Designing a minibinder against a maltose acetyltransferase domain-containing protein

The target is a maltose acetyltransferase domain-containing protein from Lactiplantibacillus sp. 231-9.

Target sequence: MDEHTLDPTEFNKMKNGGWYDVADPEIARVMTQANQLTFKFNYGDQEMDPETVKQRLFGQADESNLVFGPIRMSTGINTFLGEGAMVNYDCDFMDHAKIEIGSRTLIGPRCQLITDYHPLHADSRQLGKMFTKPIKIGADCWRWRNHHGWRHAGKQNYRWCWCGRHPFLR

Starting binder sequence: SEITEENVLENAKKIIKKVAGDDAPELIAKFKQAMEDVKEENPGASQRDLDDLMMEALGDILEEWQDAQ

Predicted structure:
């Protein structure tokens, strides 16, 4: 049963884009777990090897994905790495909503991906809420590559997405 | 944790091996030369800036290699 066939939880509202209650206890537990797992990923853990930490931290990652720390993540489980996708050091994934990184896409160092927004003008129905928009790196990768001298992927198997001055990638 | 030149090289080796397979030794040698070129071309740059430039050079090396396949 997928998320779409049930009344949405606050976590699922946050994940799929839209308004959500910042005080929701499930969201708090997810973010606490993500904080603990990112600490283990960045600084090591004596009982859990780094590959296991990575796979528990991310919503989708496996041995095909190289992720270089340090990394900051809001949930971890809302970030999905495609086959062979790679993440360079010092990135910040504010993945309140879903972040999808396409297959064989390399995210450059110091990128900041932001899905969570503070409302400028909330009416009474939005008090205590924030708004999210998912990110999918594909078209954005191509735009960022051109802007900062990124190499054209052409017909190659790997796409290079380097950090620029734009908020979505840095 | 702070990125150092040793960390950049080790990260680049991992990337090159995963992307280029049997051609990895040749590309690692090219990357080592690129690291030296980046340092020579940017004598006042911080290690943080050098690391970022070296990773950009890695992207160039891998793209050129892929284009030649």
């Amino acid at each position: 049963m997928d998320e779409h066939t049930l009344d949405p939880t606050e976590f699922n509202k946050m994940k799929n884009g839209g308004w959500y209650d910042v005080a929701d206890p499930e969201i708090a537990r997810v973010m606490t777990q993500a904080n603990q797992l990112t600490f283990k990923f960045n600084y090591g853990d004596q009982e859990m090897d780094p590959e296991t930490v990575k796979q528990r931290l991310f919503g989708q990652a496996d041995e095909s994905n190289l992720v270089f720390g340090p990394i900051r993540m809001s949930t971890g489980i809302n970030t999905f790495l495609g086959e062979g996708a790679m993440v360079n050091y010092d990135c910040d994934f504010m993945d309140h909503a879903k972040i999808e990184i396409g297959s064989r896409t390399l995210i450059g160092p110091r990128c900041q991906l932001i899905t969570d927004y503070h409302p400028l003008h909330a009416d009474s129905r939005q008090l205590g809420k924030m708004f999210t928009k998912p990110i999918k790196i594909g078209a954005d990768c191509w735009r960022w590559r051109n802007h900062h001298g990124w190499r054209h992927a052409g017909k190659q198997n790997y796409r290079w997405c380097w950090c620029g001055r734009h908020p979505f990638l840095r | 944790s702070e990125i150092t030149e040793e960390n950049v090289l080790e990260n680049a080796k991992k990337i090159i091996k995963k992307v280029a397979g049997d051609d990895a030794p040749e590309l690692i040698a090219k990357f080592k030369q690129a690291m030296e070129d980046v340092k020579e071309e940017n004598p006042g740059a911080s290690q943080r800036d050098l690391d970022d430039l070296m990773m950009e050079a890695l992207g160039d090396i891998l793209e050129e290699w892929q284009d030649a396949q």

Every structure and every effect on binding described here is a computer prediction, with nothing measured.

1. The starting binder is the first reference, meaning the best design so far. The edit D60Q replaces an aspartate in binder helix 3 that has no lasting contact with the target. In simulations of the complex, the variant is predicted to bind about as favorably as the reference, which is retained. Glutamine finds no partner either, so removing the charge probably changes little at the interface.

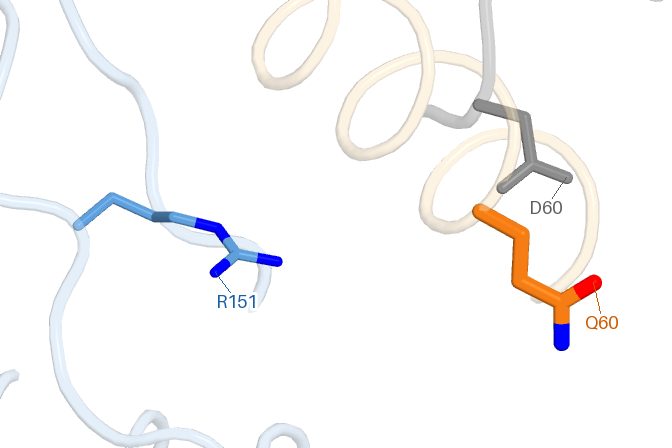
The D60Q edit near target R151, with the old side chain in gray, the new one in orange and target residues in blue. Dashes in these pictures mark polar contacts in a single prediction; some don't hold up in repeat predictions, and the text doesn't count them.

2. This design combines S1W, D60Y, Q66H and D67I. Binder S1 grazes target P70, D60 and D67 have no regular partners, and Q66 lies against target Y158 and hydrogen-bonds to its backbone. The predicted effect is that binding gets weaker, so the edits are dropped. The binder repositions, with W1 against target Y43 and P70, while Y60, H66 and I67 make no lasting contact. Losing the glutamine's hold on Y158 is a plausible cause, though no edit is tested alone.

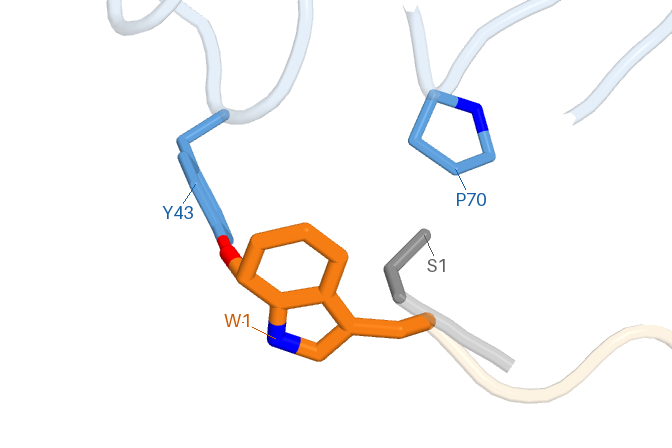
The S1W edit with target Y43 and P70.

3. N11H changes a helix 1 residue that rests on target F68, and A57M changes a helix 3 residue that does not engage the target. The modelled interaction is essentially unaffected, and neither edit is kept. In a shifted pose, H11 touches target F68 and Y89 and hydrogen-bonds to N88, while M57 stays uninvolved. The added contacts bring no evident gain, perhaps because a polar ring must give up water to make them.

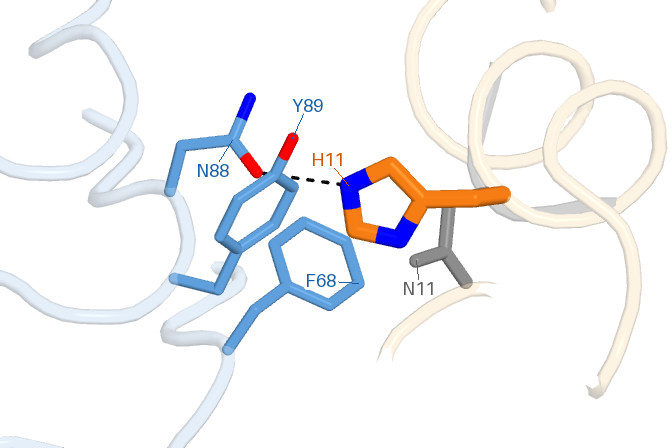
The N11H edit with target F68, N88 and Y89, the old binder overlaid on the new pose.

4. K14Y and E63Y introduce two tyrosines. Binder K14 lies against target F68, and binder E63, in helix 3, only brushes target R145. Versus the reference, the variant is predicted to be the weaker binder, and it is set aside. No reliable placement on the target emerges, so contacts cannot explain the result, and this design alone cannot tell us which tyrosine matters.

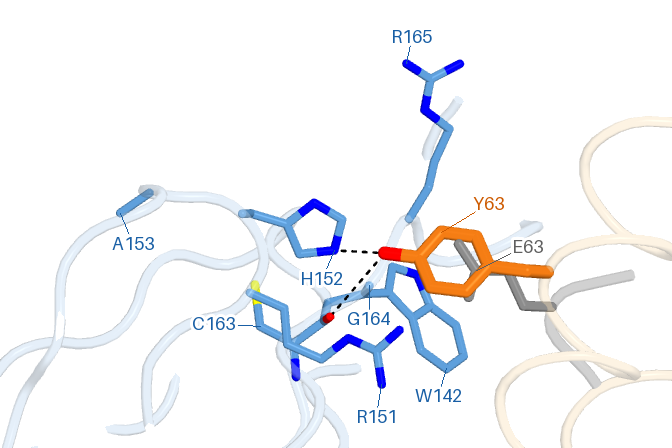
The E63Y edit with target W142, R151, H152, A153, C163, G164 and R165.

5. E56D shortens a helix 3 side chain that grazes target W162, and D67E lengthens one with no regular partner. Predicted binding stays put, as does the reference. D56 now rests against target W162, and E67 remains free. Both edits preserve the negative charge and alter the length by one carbon, probably too small a change to matter at these peripheral positions.

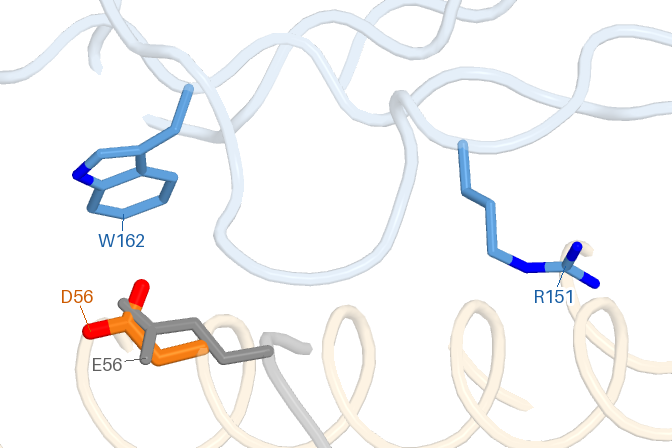
The E56D edit with target R151 and W162.

6. E56M puts a flexible, nonpolar side chain in place of the glutamate that skims target W162. In simulations, this variant is predicted to bind about as well as the reference, and it is not adopted. The binder moves, and M56 contacts target W162, H166 and P167. With glutamate, aspartate and methionine all faring alike, position 56 seems to contribute little, even when it covers more surface.

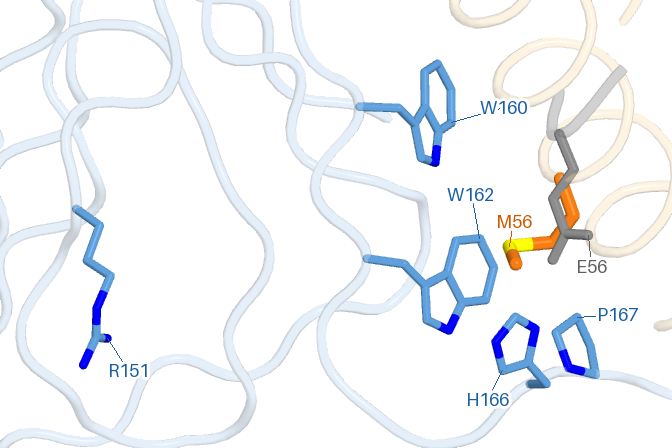
The E56M edit with target R151, W160, W162, H166 and P167.

7. The edits are K18L, V19P, A57N and D60S. In helix 1, binder K18 hydrogen-bonds to the backbone of target E63 and lies across L66 and M86, while binder V19 touches target Y158. Binder A57 and D60 have no lasting contacts. The predicted effect is that binding gets much weaker, and the design is discarded. No dependable pose is found. Leucine cannot make the lysine's hydrogen bond, and proline, lacking a backbone NH, may distort the helix, but the individual effects are unknown.

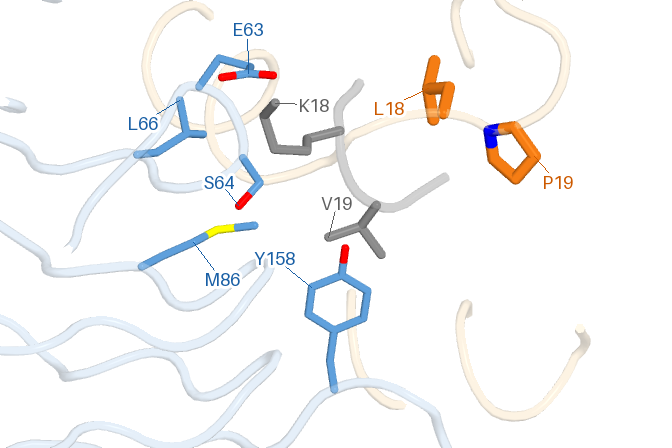
The K18L and V19P edits with target E63, S64, L66, M86 and Y158, the variant overlaid on the earlier design's pose.

8. I3F enlarges a binder loop residue that touches target Y89. R48N replaces a helix 3 arginine that lies against target R110 despite their like charges. The modelled interaction suffers, so the reference stands. F3 still meets target Y89, and N48 touches R110 and hydrogen-bonds to it through the binder's backbone. However, the pose shifts, and binder D52 loses a hydrogen bond to target Y89. That rearrangement may outweigh any relief of repulsion, though we cannot say which edit causes it.

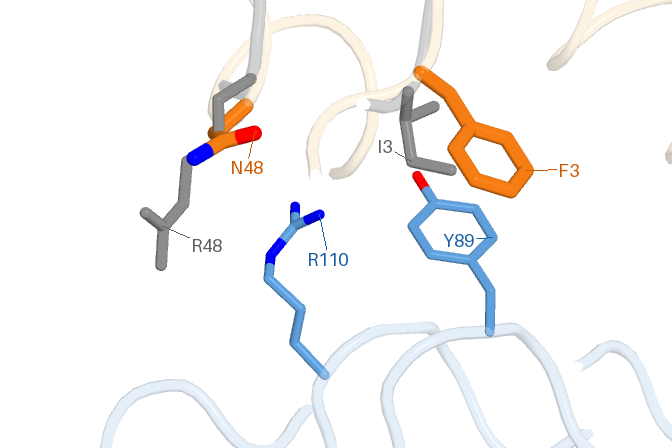
The R48N and I3F edits with target Y89 and R110, the old binder overlaid on the new pose.

9. E63W puts a large aromatic ring where the binder's glutamate has only a glancing contact with target R145. Versus the reference, the variant is expected to be an equally good binder, and it is not carried forward. The pose adjusts, with W63 against target R151. Aromatic rings pair well with arginine, but here that may merely compensate for removing an acid from a positively charged neighborhood.

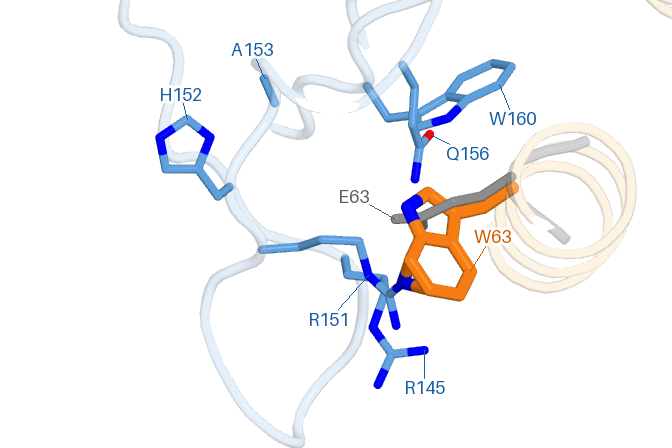
The E63W edit with target R145, R151, H152, A153, Q156 and W160.

10. K14F changes the lysine resting on target F68, and L62T changes a helix 3 leucine resting on target W160. Computed binding holds level, and neither edit is kept. F14 maintains the F68 contact, T62 hydrogen-bonds to W160, and a shift brings binder I15 and E63 against W160 too. These contacts may make up for the lost leucine. A ring can evidently fit at position 14, so aromatic bulk alone is unlikely to explain design 4.

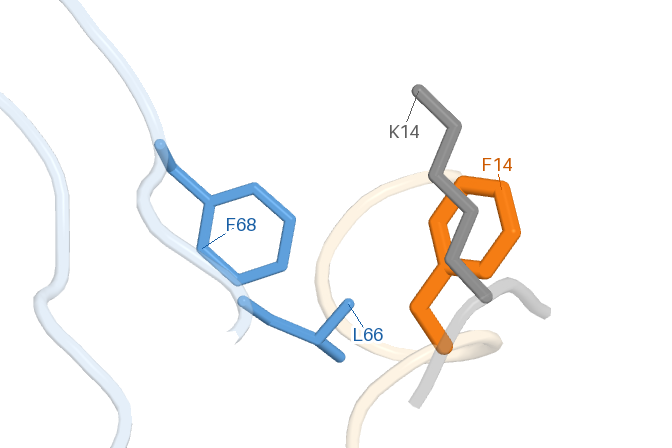
The K14F edit with target L66 and F68.

11. R48K exchanges one positive residue for another beside target R110, and D67T replaces an aspartate with no regular partner. The simulated complex is predicted to be about as favorable as that of the reference, which remains in place. K48 still lies against R110, T67 grazes target G154, and binder E63 meets target W160 in a shifted pose. Lysine probably preserves both the packing and the repulsion of arginine.

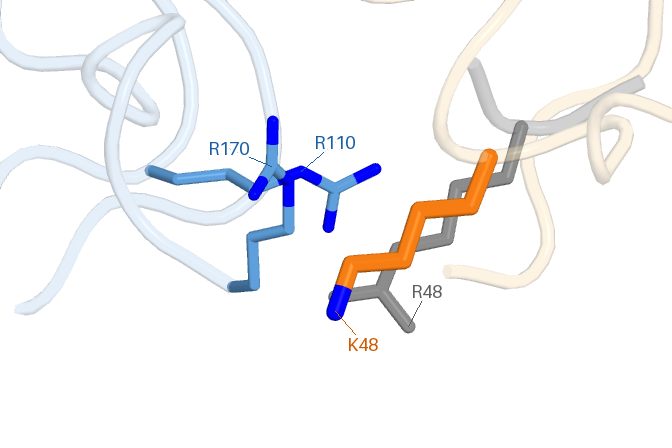
The R48K edit with target R110 and R170.

12. This design carries S1Q, I3L, K18V and A57G. Binder S1 skims target P70, I3 touches target Y89, K18 engages target E63, L66 and M86, and A57 has no partner. The predicted effect is that binding gets neither stronger nor weaker, so the edits are left behind. With the binder repositioned, Q1 brushes target Y43 and P70, L3 keeps Y89, G57 remains free, and V18 retains only M86. The lysine's hydrogen bond thus appears dispensable here, which makes proline a likelier suspect in design 7.

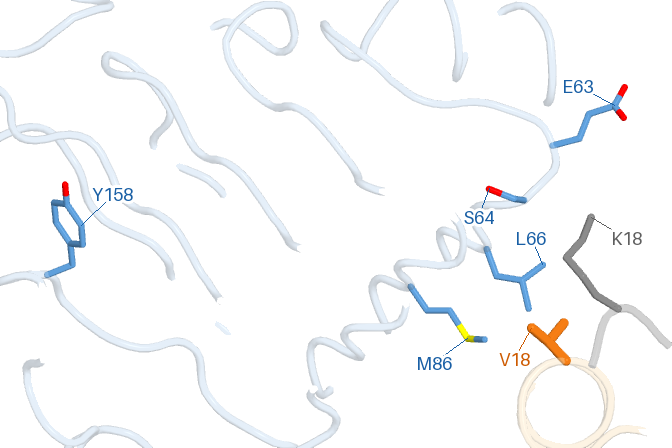
The K18V edit with target E63, S64, L66, M86 and Y158.

13. E63Y now appears alone, replacing the binder glutamate that grazes target R145. The modelled interaction is about the same, and the reference is unchanged. The pose shifts and Y63 settles against target R151, as tryptophan does in design 9. Since this edit is tolerated by itself, the predicted loss in design 4 points to K14Y or to the combination.

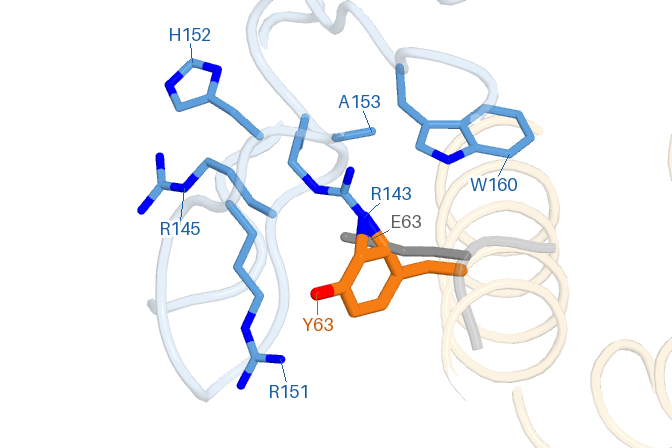
The E63Y edit with target R143, R145, R151, H152, A153 and W160.

14. K18R alters the lysine that lies across target L66 and M86 and hydrogen-bonds to the backbone of target E63. Versus the reference, the variant is predicted to be the stronger binder, and it becomes the new reference. In an adjusted pose, R18 keeps both nonpolar contacts and hydrogen-bonds to the backbone of target S64. Arginine's longer reach and multiple donors probably suit this loop, offering an advantage that neither lysine nor valine provides.

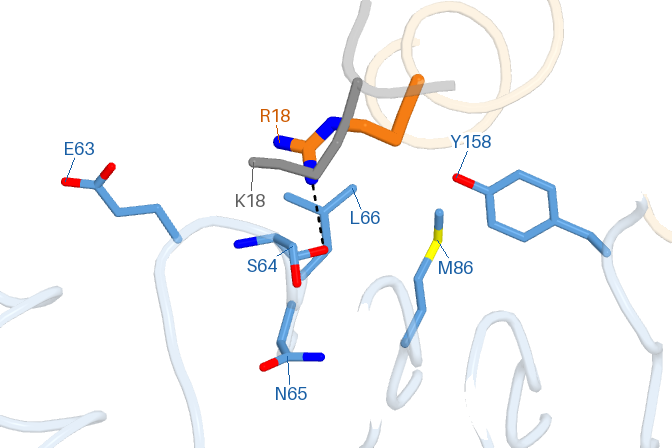
The K18R edit with target E63, S64, N65, L66, M86 and Y158.

15. N11I replaces the polar asparagine on target F68 with a branched hydrocarbon. Predicted binding goes up, and the edit joins K18R in the reference. I11 contacts both F68 and Y89 of the target. Histidine reaches the same rings in design 3 without a gain, so the benefit likely comes from covering them with a nonpolar side chain that sheds water easily.

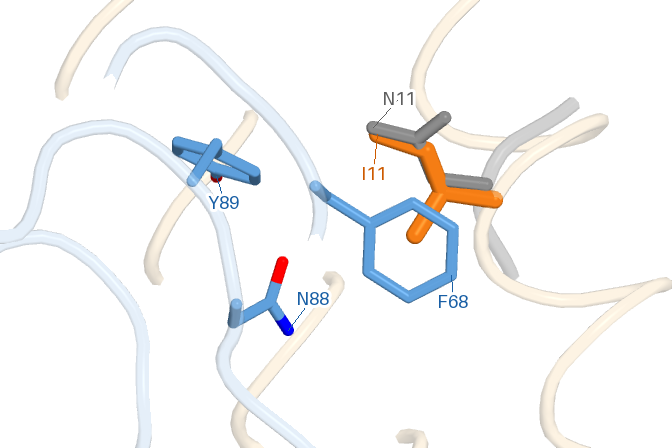
The N11I edit with target F68, N88 and Y89.

16. M55W and G59H both add bulk to helix 3. Binder M55 touches target Y89 and P109, while G59 only skims target W160 and W162. In simulations, the variant is predicted to bind more favorably than the reference, and both edits are carried forward. W55 contacts target N88, Y89, P109 and W162 and hydrogen-bonds to Y89, while H59 lies against W160 and W162. As the pose shifts, binder D52 loses its hydrogen bond to Y89, and binder E63 loses a contact with W160. The rings probably repay these losses by filling space along an aromatic surface, though their separate shares are unknown.

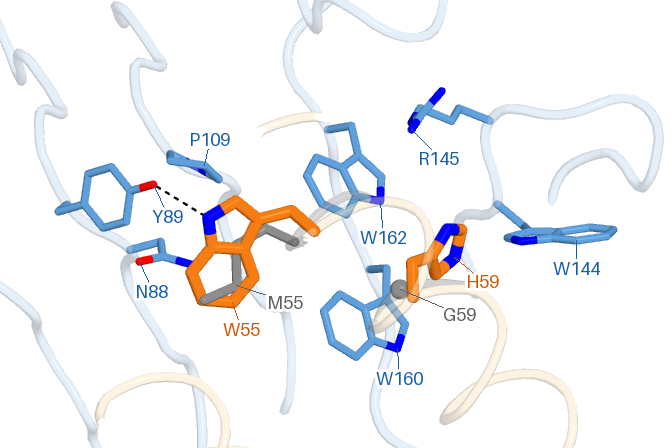
The M55W and G59H edits with target N88, Y89, P109, W144, R145, W160 and W162.

17. L62A trims the leucine on target W160, and E63Y replaces a binder glutamate that now brushes target R151. The expected effect is that binding stays much the same, so neither edit is retained. A62 still touches W160, Y63 lies against it and hydrogen-bonds to its backbone, and binder I15 reaches it as well. As in design 10, neighbors seem to compensate when position 62 shrinks.

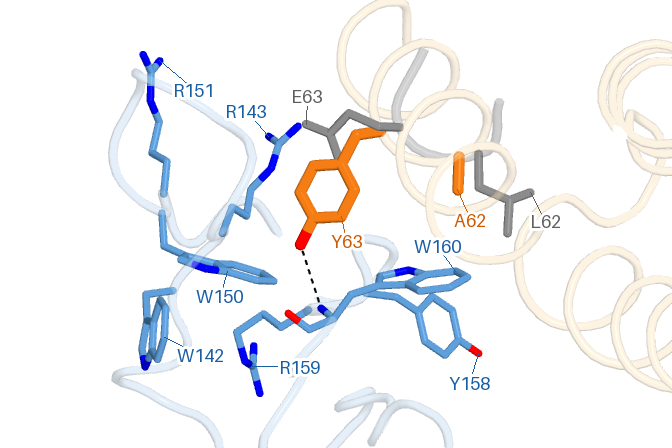
The E63Y and L62A edits with target W142, R143, W150, R151, Y158, R159 and W160.

18. D52N neutralizes the helix 3 aspartate that forms a salt bridge with target R110. The modelled interaction is essentially unaffected, and the reference stays. N52 hydrogen-bonds to R110, while binder D51 takes over the salt bridge. The arginine still has an acidic partner, which probably explains the tolerance.

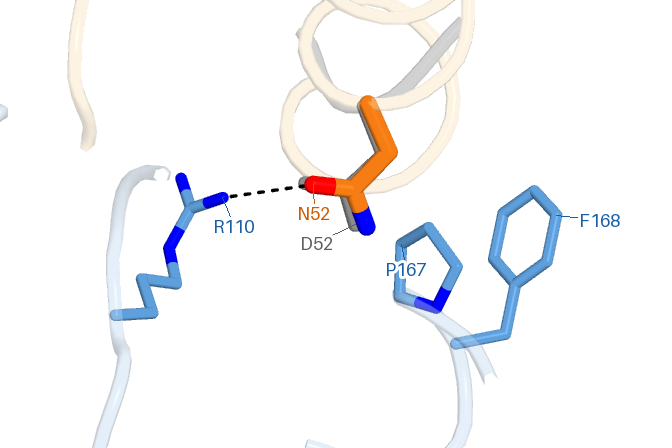
The D52N edit with target R110, P167 and F168.

19. This design combines I3M, I11V, D51E and D52N. Binder I3 touches target Y89, I11 touches target F68 and Y89, D51 grazes target Y89 and R110, and D52 pairs with R110. Versus the reference, the variant is predicted to be the stronger binder, and all four edits are kept. In a shifted pose, M3 and V11 preserve their aromatic contacts, and N52 merely brushes target W162. E51 lies against Y89, hydrogen-bonds to it and forms a salt bridge with R110. Glutamate's extra reach is a plausible source of the gain, but only D52N has been tested alone, with no clear effect.

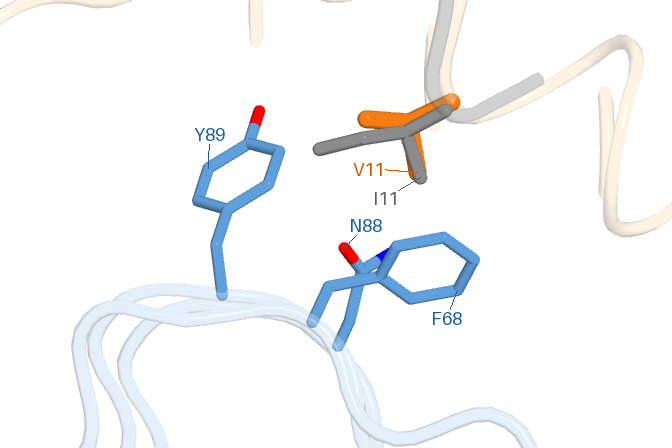
The I11V edit with target F68, N88 and Y89.

Design 19 is the best overall. It carries I3M, N11V, K18R, D51E, D52N, M55W and G59H, has a confidently modelled interface, and is predicted to bind far better than the starting binder.

Final binder sequence: SEMTEENVLEVAKKIIKRVAGDDAPELIAKFKQAMEDVKEENPGASQRDLENLMWEALHDILEEWQDAQ

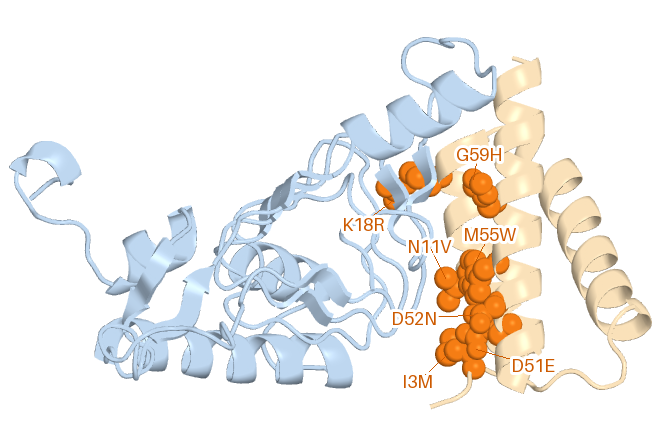
The whole final complex, with the target in pale blue, the binder in pale orange and side chains that differ from the start as orange spheres.

For this target, the predictions favor nonpolar coverage of its aromatic residues, supported by a few polar links. In binder helix 1, they favor isoleucine or valine at 11, against target F68 and Y89, and arginine at 18, which crosses target L66 and M86 to reach the backbone of E63 and S64. Binder M3 touches target Y89, K14 and I15 help cover F68, and V19 meets Y158.

In helix 3, they favor tryptophan at 55 together with histidine at 59, which with binder L58 cover the surface spanning target Y89, P109, W160 and W162. Target R110 appears to want an acidic partner, supplied in the best design by binder E51. Binder Q66 is worth preserving for its hold on target Y158.

The changes to avoid are less certain, because each appears only in combination: proline at binder position 19, tyrosine at 14, histidine at 66, and phenylalanine at 3 with asparagine at 48. Edits at binder positions 56, 57, 60, 63 and 67 bring no predicted gain, even when they add contacts.